# Nanobody substitutions against an ArsR family transcriptional regulator

The target is an ArsR family transcriptional regulator from Methanomicrobiales: MRERLRRINLQRQMLTLITSKPGCTLQELFETYSESHRSWEIRYHLQWLVRHGVVALRPGPRAIHCYPTGKRLAC

The starting nanobody, numbered sequentially along its chain, is: QVQLVESGGSLVQPGGSLRLSCAASGRSTIIFNMGWFRQAPGKEREFVAAIGIFDGSTNYADSAKGRFTLSRDNTKNTVYLQMNSLKPDDTAVYYCAASADLLIGYRASSYNYWGQGTQVTVSS

This is the structural model for those sequences.
């Protein structure tokens, strides 16, 4: 079943951003989508990407940084 | 492992103010949210407030809105609960809690780490 091929969703947009800018901060990620989405939506989809091993979060001195892992989203 | 240490609990008169602090240490796990719960004698532990560590977003129980303000100091891994206009019904042990989940939870089961509690007593 093709669940999402007919539209772009927030999860795929976030992964695209993180892939294009490895090491971007959580703040940068949230600022990018805060005008179009509520904080809980962004948090929900980021948690999904992290729990499924698609995105890794690494603590830094002043921020938490997002990295792609190379794992692809399921179609 | 994360250790949470609360401070600032005291005896105060109705209408008074208190500031609670909770410092997190010993981090080997990313903490996304910190918050406060309270438990009065004979009652269940109830949610008071929570704050997102990285974005500062706050959520308050109805009983806290307008009177309590939660803030953070990320340079010290500390959150503060400023409590104003205190009432006898605010008397409880206040527990600091921390979560490794990105979503802010309103139930105690959503929080992975807990402090030992600090007593707040509001009495004339």
């Amino acid at each position: 079943m093709r669940e999402r091929l007919r539209r772009i969703n927030l999860q795929r947009q976030m992964l695209t951003l993180i892939t294009s800018k490895p090491g971007c901060t959580l703040q940068e990620l949230f600022e990018t989508y805060s005008e179009s989405h509520r904080s809980w939506e962004i948090r929900y989809h980021l948690q999904w990407l992290v729990r499924h091993g698609v995105v890794a979060l690494r603590p830094g001195p002043r921020a938490i940084h997002c990295y792609p892992t190379g794992k692809r989203l399921a179609c | 492992q994360v250790q949470l240490v609360e401070s600032g609990g005291s005896l105060v008169q109705p209408g008074g103010s208190l500031r609670l602090s909770c410092a997190a240490s010993g981090r080997s796990t990313i903490i996304f949210n910190m918050g406060w719960f309270r438990q009065a004698p004979g009652k269940e532990r109830e949610f008071v407030a929570a704050i997102g560590i990285f974005d500062g977003s706050t959520n308050y129980a109805d009983s806290a809105k307008g009177r309590f303000t939660l803030s953070r100091d990320n340079t010290k891994n500390t959150v503060y609960l400023q409590m104003n206009s205190l009432k006898p019904d605010d008397t409880a042990v206040y527990y600091c809690a921390a979560s490794a989940d990105l979503l802010i939870g309103y139930r105690a089961s959503s929080y992975n780490y807990w402090g030992q509690g600090t007593q707040v007593t509001v009495s004339s």

All structures and effects described here are computed, and none has been checked by experiment.

## Leucine in place of Phe54

What does leucine do in place of the binder's Phe54, a CDR2 residue resting against the target's Leu26, Phe30 and Arg43? The variant is predicted to bind more weakly than the starting design, which is kept. No reliable binding pose emerges, but leucine may be too small to cover the same surface.

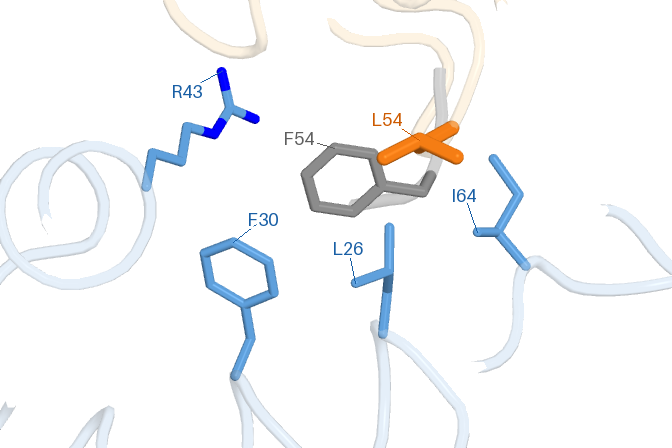
Leucine in place of Phe54 near Leu26, Phe30 and Arg43, with the old side chain gray, the new one orange and target residues blue. Only one of the repeated predictions is pictured each time, with dashes for its possible hydrogen bonds; the text goes by what most predictions agree on, which may be fewer bonds.

## Arginine in place of Gly52

Gly52 in CDR2 only grazes the target's Arg43, so what happens with arginine here? The substitution is predicted to weaken binding and is dropped. Its pose is uncertain, though a long, positive side chain could both crowd and repel Arg43.

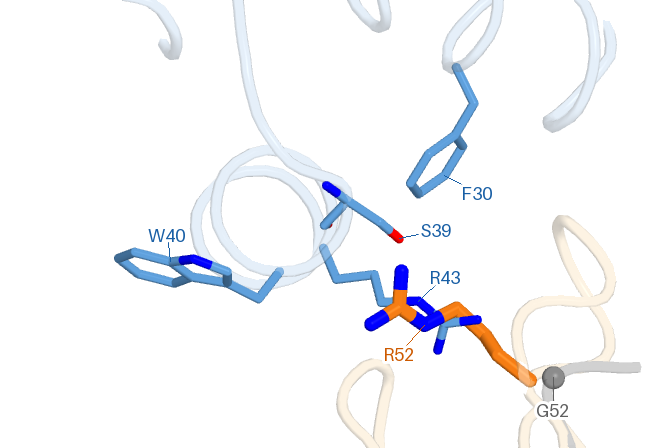
Arginine in place of Gly52, overlaid on the earlier pose near target Phe30, Ser39, Trp40 and Arg43.

## Tyrosine in place of Asp101

How does the design fare with tyrosine in place of Asp101, which forms a salt bridge from CDR3 to the target's Arg51? Predicted binding is about the same, and the starting design stays. Tyrosine loses the bridge and merely brushes the target's Gln47, suggesting that this charge pair contributes little.

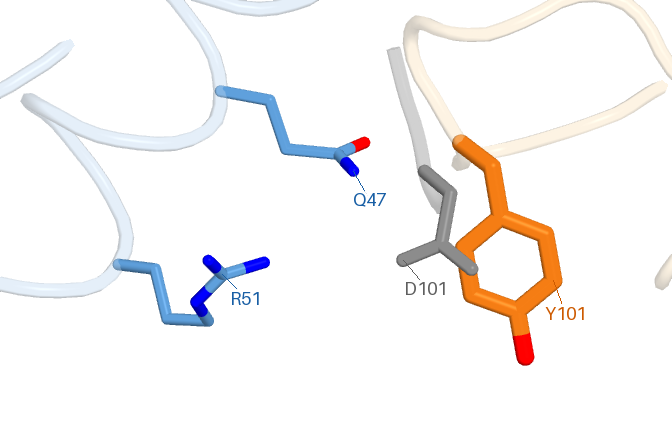
Tyrosine in place of Asp101, with target Gln47 and Arg51.

## Methionine in place of Phe54

What about methionine in place of Phe54, against the target's Leu26, Phe30 and Arg43? It is predicted to destabilize the complex, so phenylalanine remains. The variant has no dependable pose. Like leucine, methionine is hydrophobic but lacks a ring, so the patch probably favors a flat aromatic face.

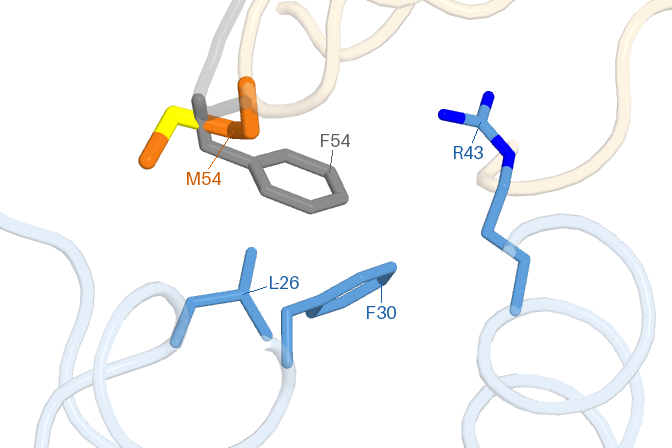
Methionine in place of Phe54, with target Leu26, Phe30 and Arg43.

## Phenylalanine in place of Leu103

Leu103 in CDR3 lies against the target's Arg43 and Tyr44; how does phenylalanine compare? This variant is predicted to bind more weakly and is set aside. Its placement is unresolved, but a rigid ring may fit poorly along this helix.

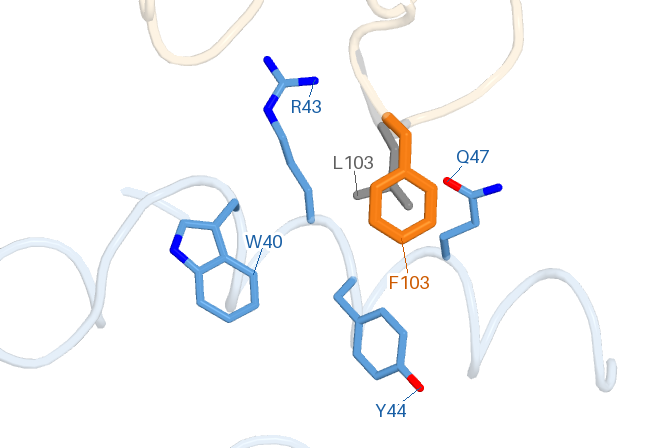
Phenylalanine in place of Leu103, with target Trp40, Arg43, Tyr44 and Gln47.

## Aspartate in place of Leu102

The binder's Leu102 contacts the target's Leu46 and Gln47 and makes backbone hydrogen bonds to Arg43 and Gln47. What follows from aspartate in its place? Binding is predicted to weaken, and leucine stays. No convincing pose is found, plausibly because burying a charge beside Leu46 is costly.

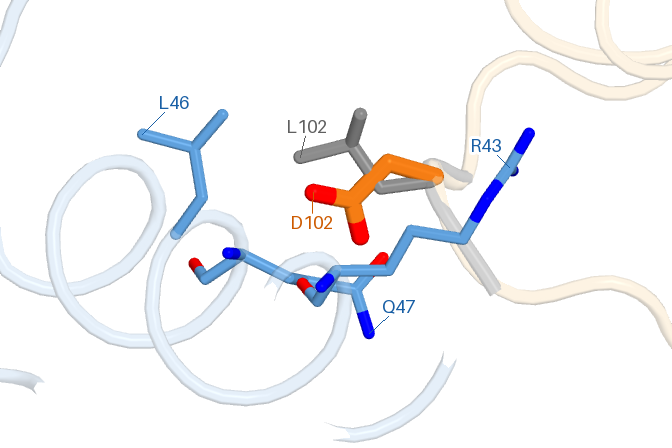
Aspartate in place of Leu102, overlaid on the earlier pose with target Arg43, Leu46 and Gln47.

## Isoleucine in place of Phe32

What does isoleucine do in place of Phe32, which reaches from CDR1 to the target's Leu26 and Leu57? The variant is predicted to bind much more tightly and becomes the best design so far.

Ile32 keeps Leu26 and trades Leu57 for the target's Ile64. The binder's Thr29 now hydrogen-bonds to the backbone of target Gly60 and meets Arg62, while the binder's Leu102 reaches Leu57. Binder Ile30 gives up Leu57 and Ile64, and binder Phe54 leaves Arg43. The smaller side chain seems to let the loops settle into a better fit.

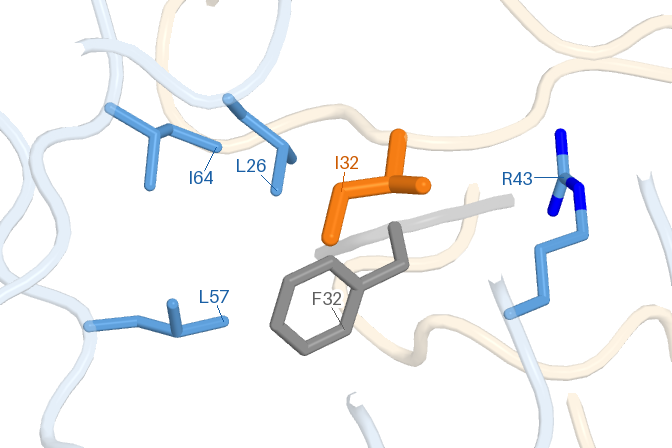
Isoleucine in place of Phe32, with target Leu26, Arg43, Leu57 and Ile64.

## Tyrosine in place of Phe54

With Ile32 present, Phe54 touches the target's Leu26, Gln27 and Ile64. How does tyrosine perform there? It is predicted to strengthen binding and is carried forward. Tyr54 retains those contacts and adds the target's Phe30. It preserves the ring that leucine and methionine lack, and its hydroxyl may suit the polar edge of the patch.

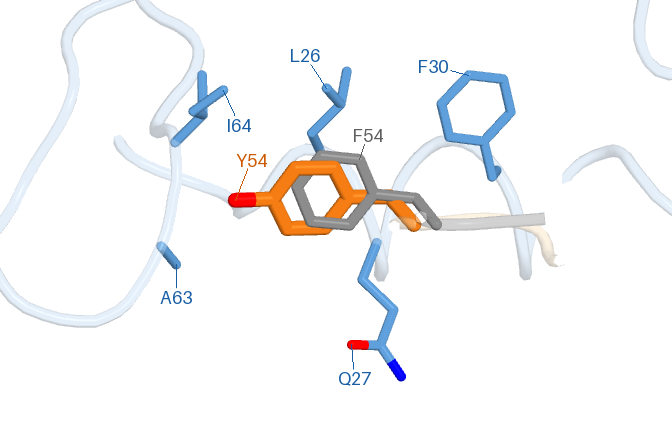
Tyrosine in place of Phe54, with target Leu26, Gln27, Phe30 and Ile64.

## Methionine in place of Leu103

Leu103 now rests on the target's Arg43 and Gln47; what changes with methionine? Predicted binding hardly moves, so the best design so far keeps leucine. Met103 holds both contacts and also reaches the target's Tyr44. Either nonaromatic, hydrophobic side chain appears to serve.

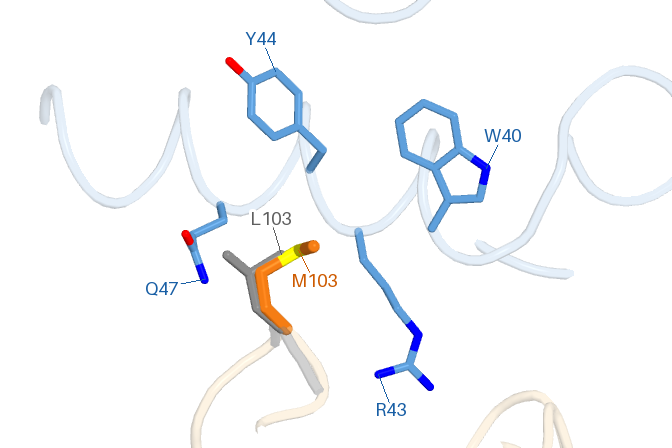
Methionine in place of Leu103, with target Arg43, Tyr44 and Gln47.

## Histidine in place of Leu103

And what of histidine in place of Leu103, beside the target's Arg43 and Gln47? The substitution is predicted to destabilize the complex and is not kept. His103 makes no lasting contact, and the binder's Ser57 loses its hydrogen bond to target Ser39. Together with phenylalanine, this suggests that rings suit the position poorly.

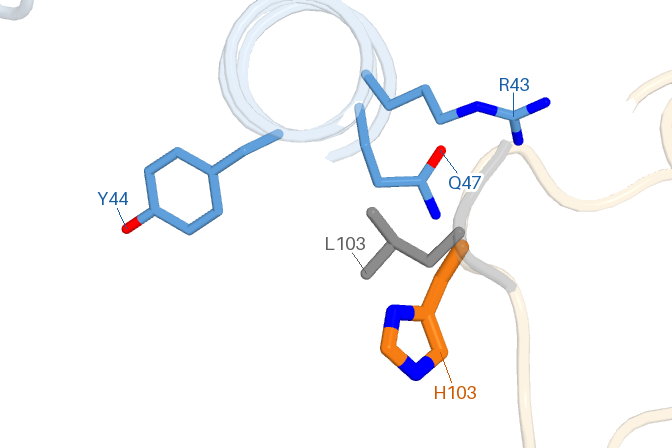
Histidine in place of Leu103, with target Arg43, Tyr44 and Gln47.

## Tyrosine in place of Leu102

Leu102 now sits among the target's Leu26, Leu46, Gln47 and Leu57, with a backbone hydrogen bond to Arg43. What is the effect of tyrosine here? The variant is predicted to bind far more weakly and is discarded. It lacks a reliable pose, and the ring is probably too bulky for this hydrophobic space.

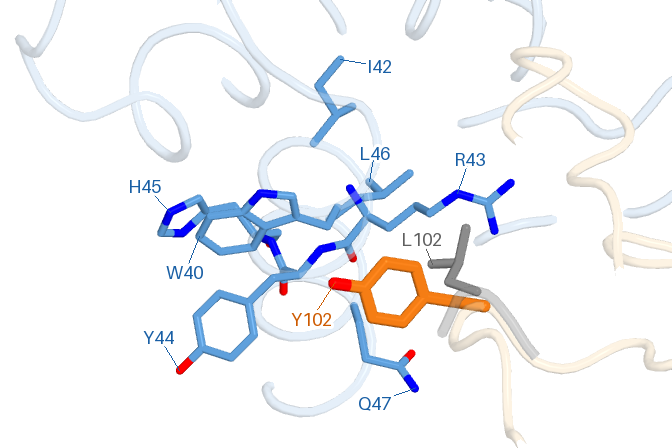
Tyrosine in place of Leu102, overlaid on the earlier pose near target Arg43, Tyr44, Leu46 and Gln47.

## Tryptophan in place of Asp55

Asp55 in CDR2 touches the target's Phe30, hydrogen-bonds to Ser39 and forms a salt bridge with Arg43. How does tryptophan fare in its place? It is predicted to weaken binding greatly, so aspartate stays. The pose is uncertain, but tryptophan removes the negative charge and adds considerable bulk, and either could matter.

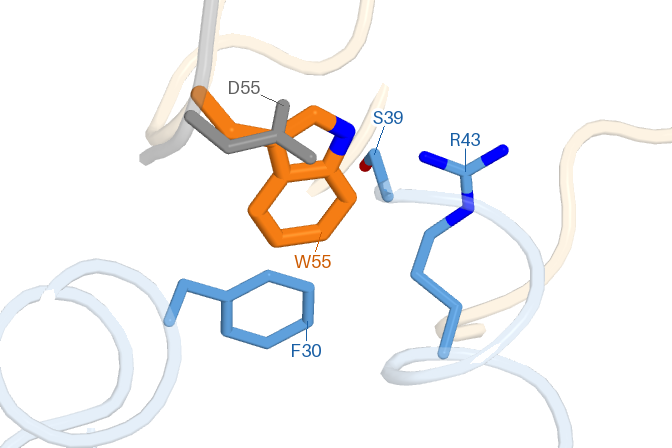
Tryptophan in place of Asp55, with target Phe30, Ser39 and Arg43.

## Serine in place of Asp55

What happens with serine in place of Asp55, next to the target's Phe30, Ser39 and Arg43? This too is predicted to destabilize the complex severely and is dropped, again without a dependable pose. Since both small and large neutral residues fare badly, the carboxylate pairing with Arg43 is probably what counts.

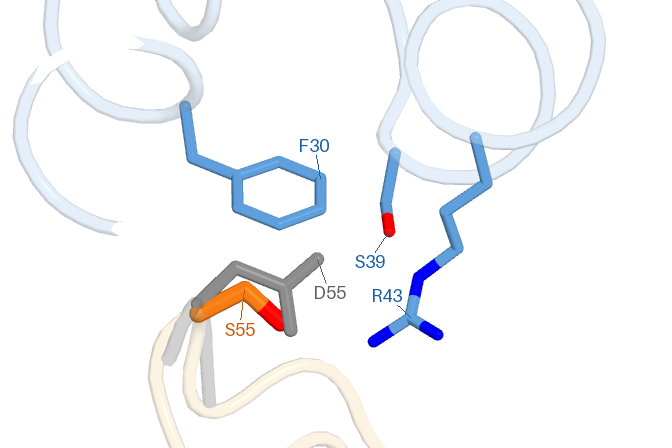
Serine in place of Asp55, overlaid on the earlier pose with target Phe30, Ser39 and Arg43.

## Isoleucine in place of Leu102, methionine in place of Leu103

Leu102 contacts the target's Leu26, Leu46, Gln47 and Leu57 and bonds through the backbone to Arg43, while Leu103 touches Arg43 and Gln47. What do isoleucine at 102 and methionine at 103 do together? The variant is predicted to bind more tightly, and both substitutions join the best design so far.

Ile102 loses Leu26, keeps the rest and gains packing against the target's Arg43 and Val50. Met103 again adds Tyr44. Because methionine alone makes little difference, the gain probably comes from isoleucine's branched shape fitting the helix, perhaps helped by its neighbor.

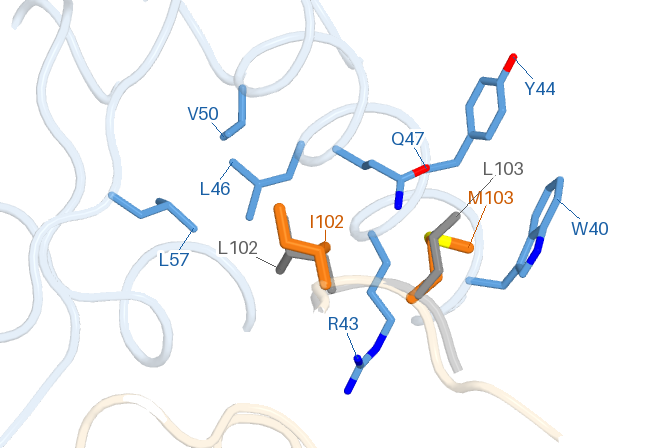
Isoleucine and methionine in place of Leu102 and Leu103, with target Arg43, Tyr44, Leu46, Gln47, Val50 and Leu57.

## Isoleucine in place of Ser57, phenylalanine in place of Ile104

Ser57 in CDR2 hydrogen-bonds to the target's Ser39, and Ile104 in CDR3 leans on Arg43. What comes of isoleucine at 57 with phenylalanine at 104? The pair is predicted to weaken binding sharply, and neither is kept.

Ile57 lies against the target's Ser39, Trp40 and Arg43 without the hydrogen bond, and Phe104 still meets Arg43. Elsewhere, the binder's Asp55, Ile32 and Ile102 lose their contacts with target Ser39, Leu26 and Leu46, respectively. Added bulk may shift the binder, though either substitution could be responsible.

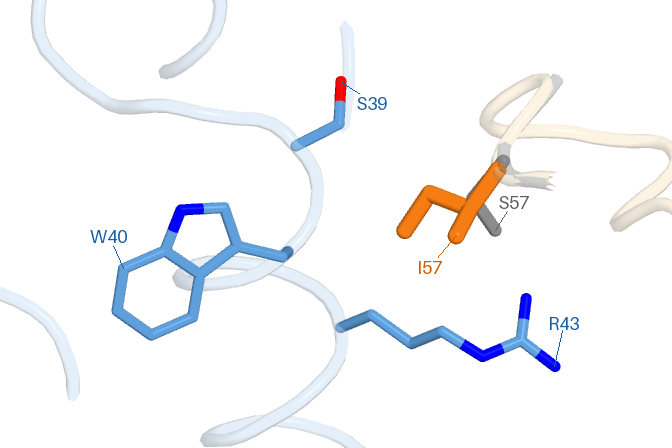
Isoleucine in place of Ser57, with the old binder overlaid on the new pose near target Ser39, Trp40 and Arg43.

## Leucine in place of Tyr54

Tyr54 covers the target's Leu26, Gln27, Phe30 and Ile64 and now hydrogen-bonds to the Ile64 backbone. How does leucine compare in this setting? Much weaker binding is predicted, so tyrosine remains. No trustworthy pose results, but losing both ring and hydroxyl is a likely cause.

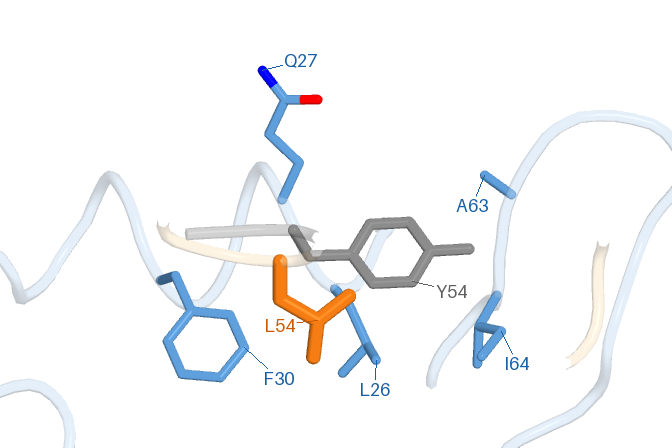
Leucine in place of Tyr54, overlaid on the earlier pose with target Leu26, Gln27, Phe30 and Ile64.

## Phenylalanine in place of Ile32, alanine in place of Ser99

Ile32 contacts the target's Leu26 and Ile64, whereas Ser99 in CDR3 has no persistent target contact. What do phenylalanine at 32 and alanine at 99 bring? The variant is predicted to bind far more weakly and is set aside.

Phe32 returns to the target's Leu26 and Leu57, and Ala99 makes no steady contact. Binder Ile30 regains Leu57 and Ile64, and binder Ser57 bonds to Arg43, but binder Thr29 loses Gly60 and Arg62, and Tyr54 loses Gln27. This resembles the starting arrangement and points toward Phe32, although an effect of Ala99 cannot be excluded.

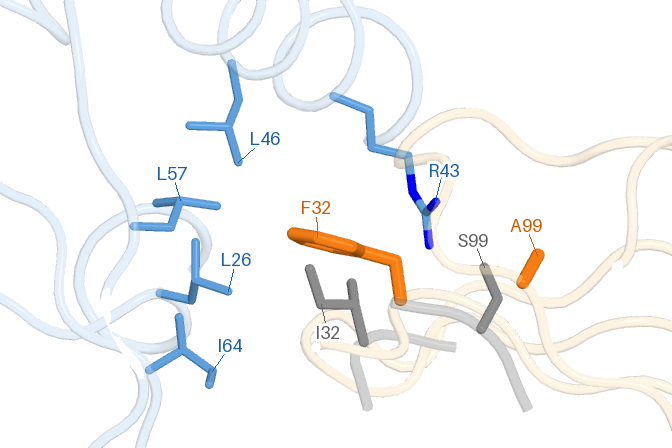
Phenylalanine in place of Ile32 and alanine in place of Ser99, with target Leu26, Leu46, Leu57 and Ile64.

## Phenylalanine in place of Tyr54, methionine in place of Ile102

Tyr54 spans the target's Leu26, Gln27, Phe30 and Ile64, bonding to the Ile64 backbone, while Ile102 meets Arg43, Leu46, Gln47, Val50 and Leu57. What results from phenylalanine at 54 and methionine at 102? They are predicted to destabilize the complex greatly and are not adopted. The pose is unresolved. Losing tyrosine's hydroxyl and isoleucine's compact shape could each contribute, but their shares cannot be separated.

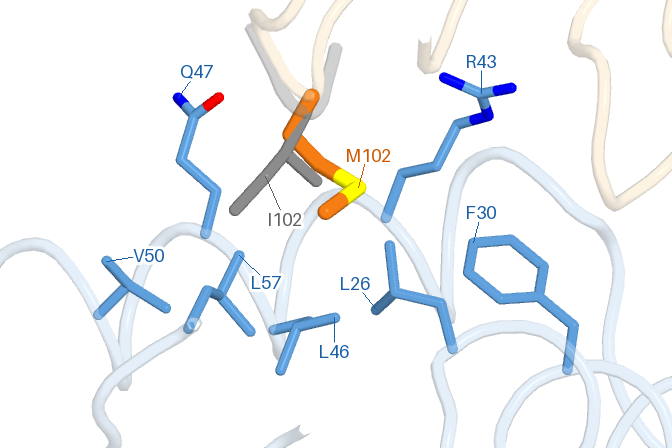
Methionine in place of Ile102, with target Arg43, Leu46, Gln47, Val50 and Leu57.

## The final design

The best design overall carries Ile32, Tyr54, Ile102 and Met103. It has a confidently modelled interface and is predicted to bind much more tightly than the starting nanobody.

Its sequence is: QVQLVESGGSLVQPGGSLRLSCAASGRSTIIINMGWFRQAPGKEREFVAAIGIYDGSTNYADSAKGRFTLSRDNTKNTVYLQMNSLKPDDTAVYYCAASADIMIGYRASSYNYWGQGTQVTVSS

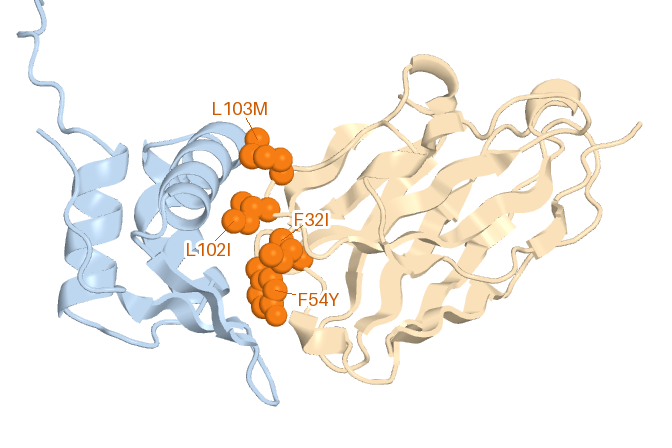
The final complex, with the target pale blue, the binder pale orange and side chains that differ from the start as orange spheres.

## What does this target want from a binder?

The predictions favor close-fitting hydrophobic side chains on the surface formed by the target's Leu26, Phe30, Leu46, Val50, Leu57 and Ile64. That means isoleucine at binder position 32, tyrosine at 54 and a branched aliphatic residue, preferably isoleucine, at 102. Position 103 accepts leucine or methionine.

They also favor keeping the polar contacts around the target's Arg43 and Ser39, especially the negative charge of binder Asp55. The binder's Asn33, Ser57 and residue 102 backbone supply further hydrogen bonds there, while the starting salt bridge to target Arg51 appears dispensable.

The predictions weigh against phenylalanine at 32, arginine at 52, nonaromatic residues at 54, loss of the charge at 55, aspartate or tyrosine at 102, rings at 103, and enlarging 57 and 104 together.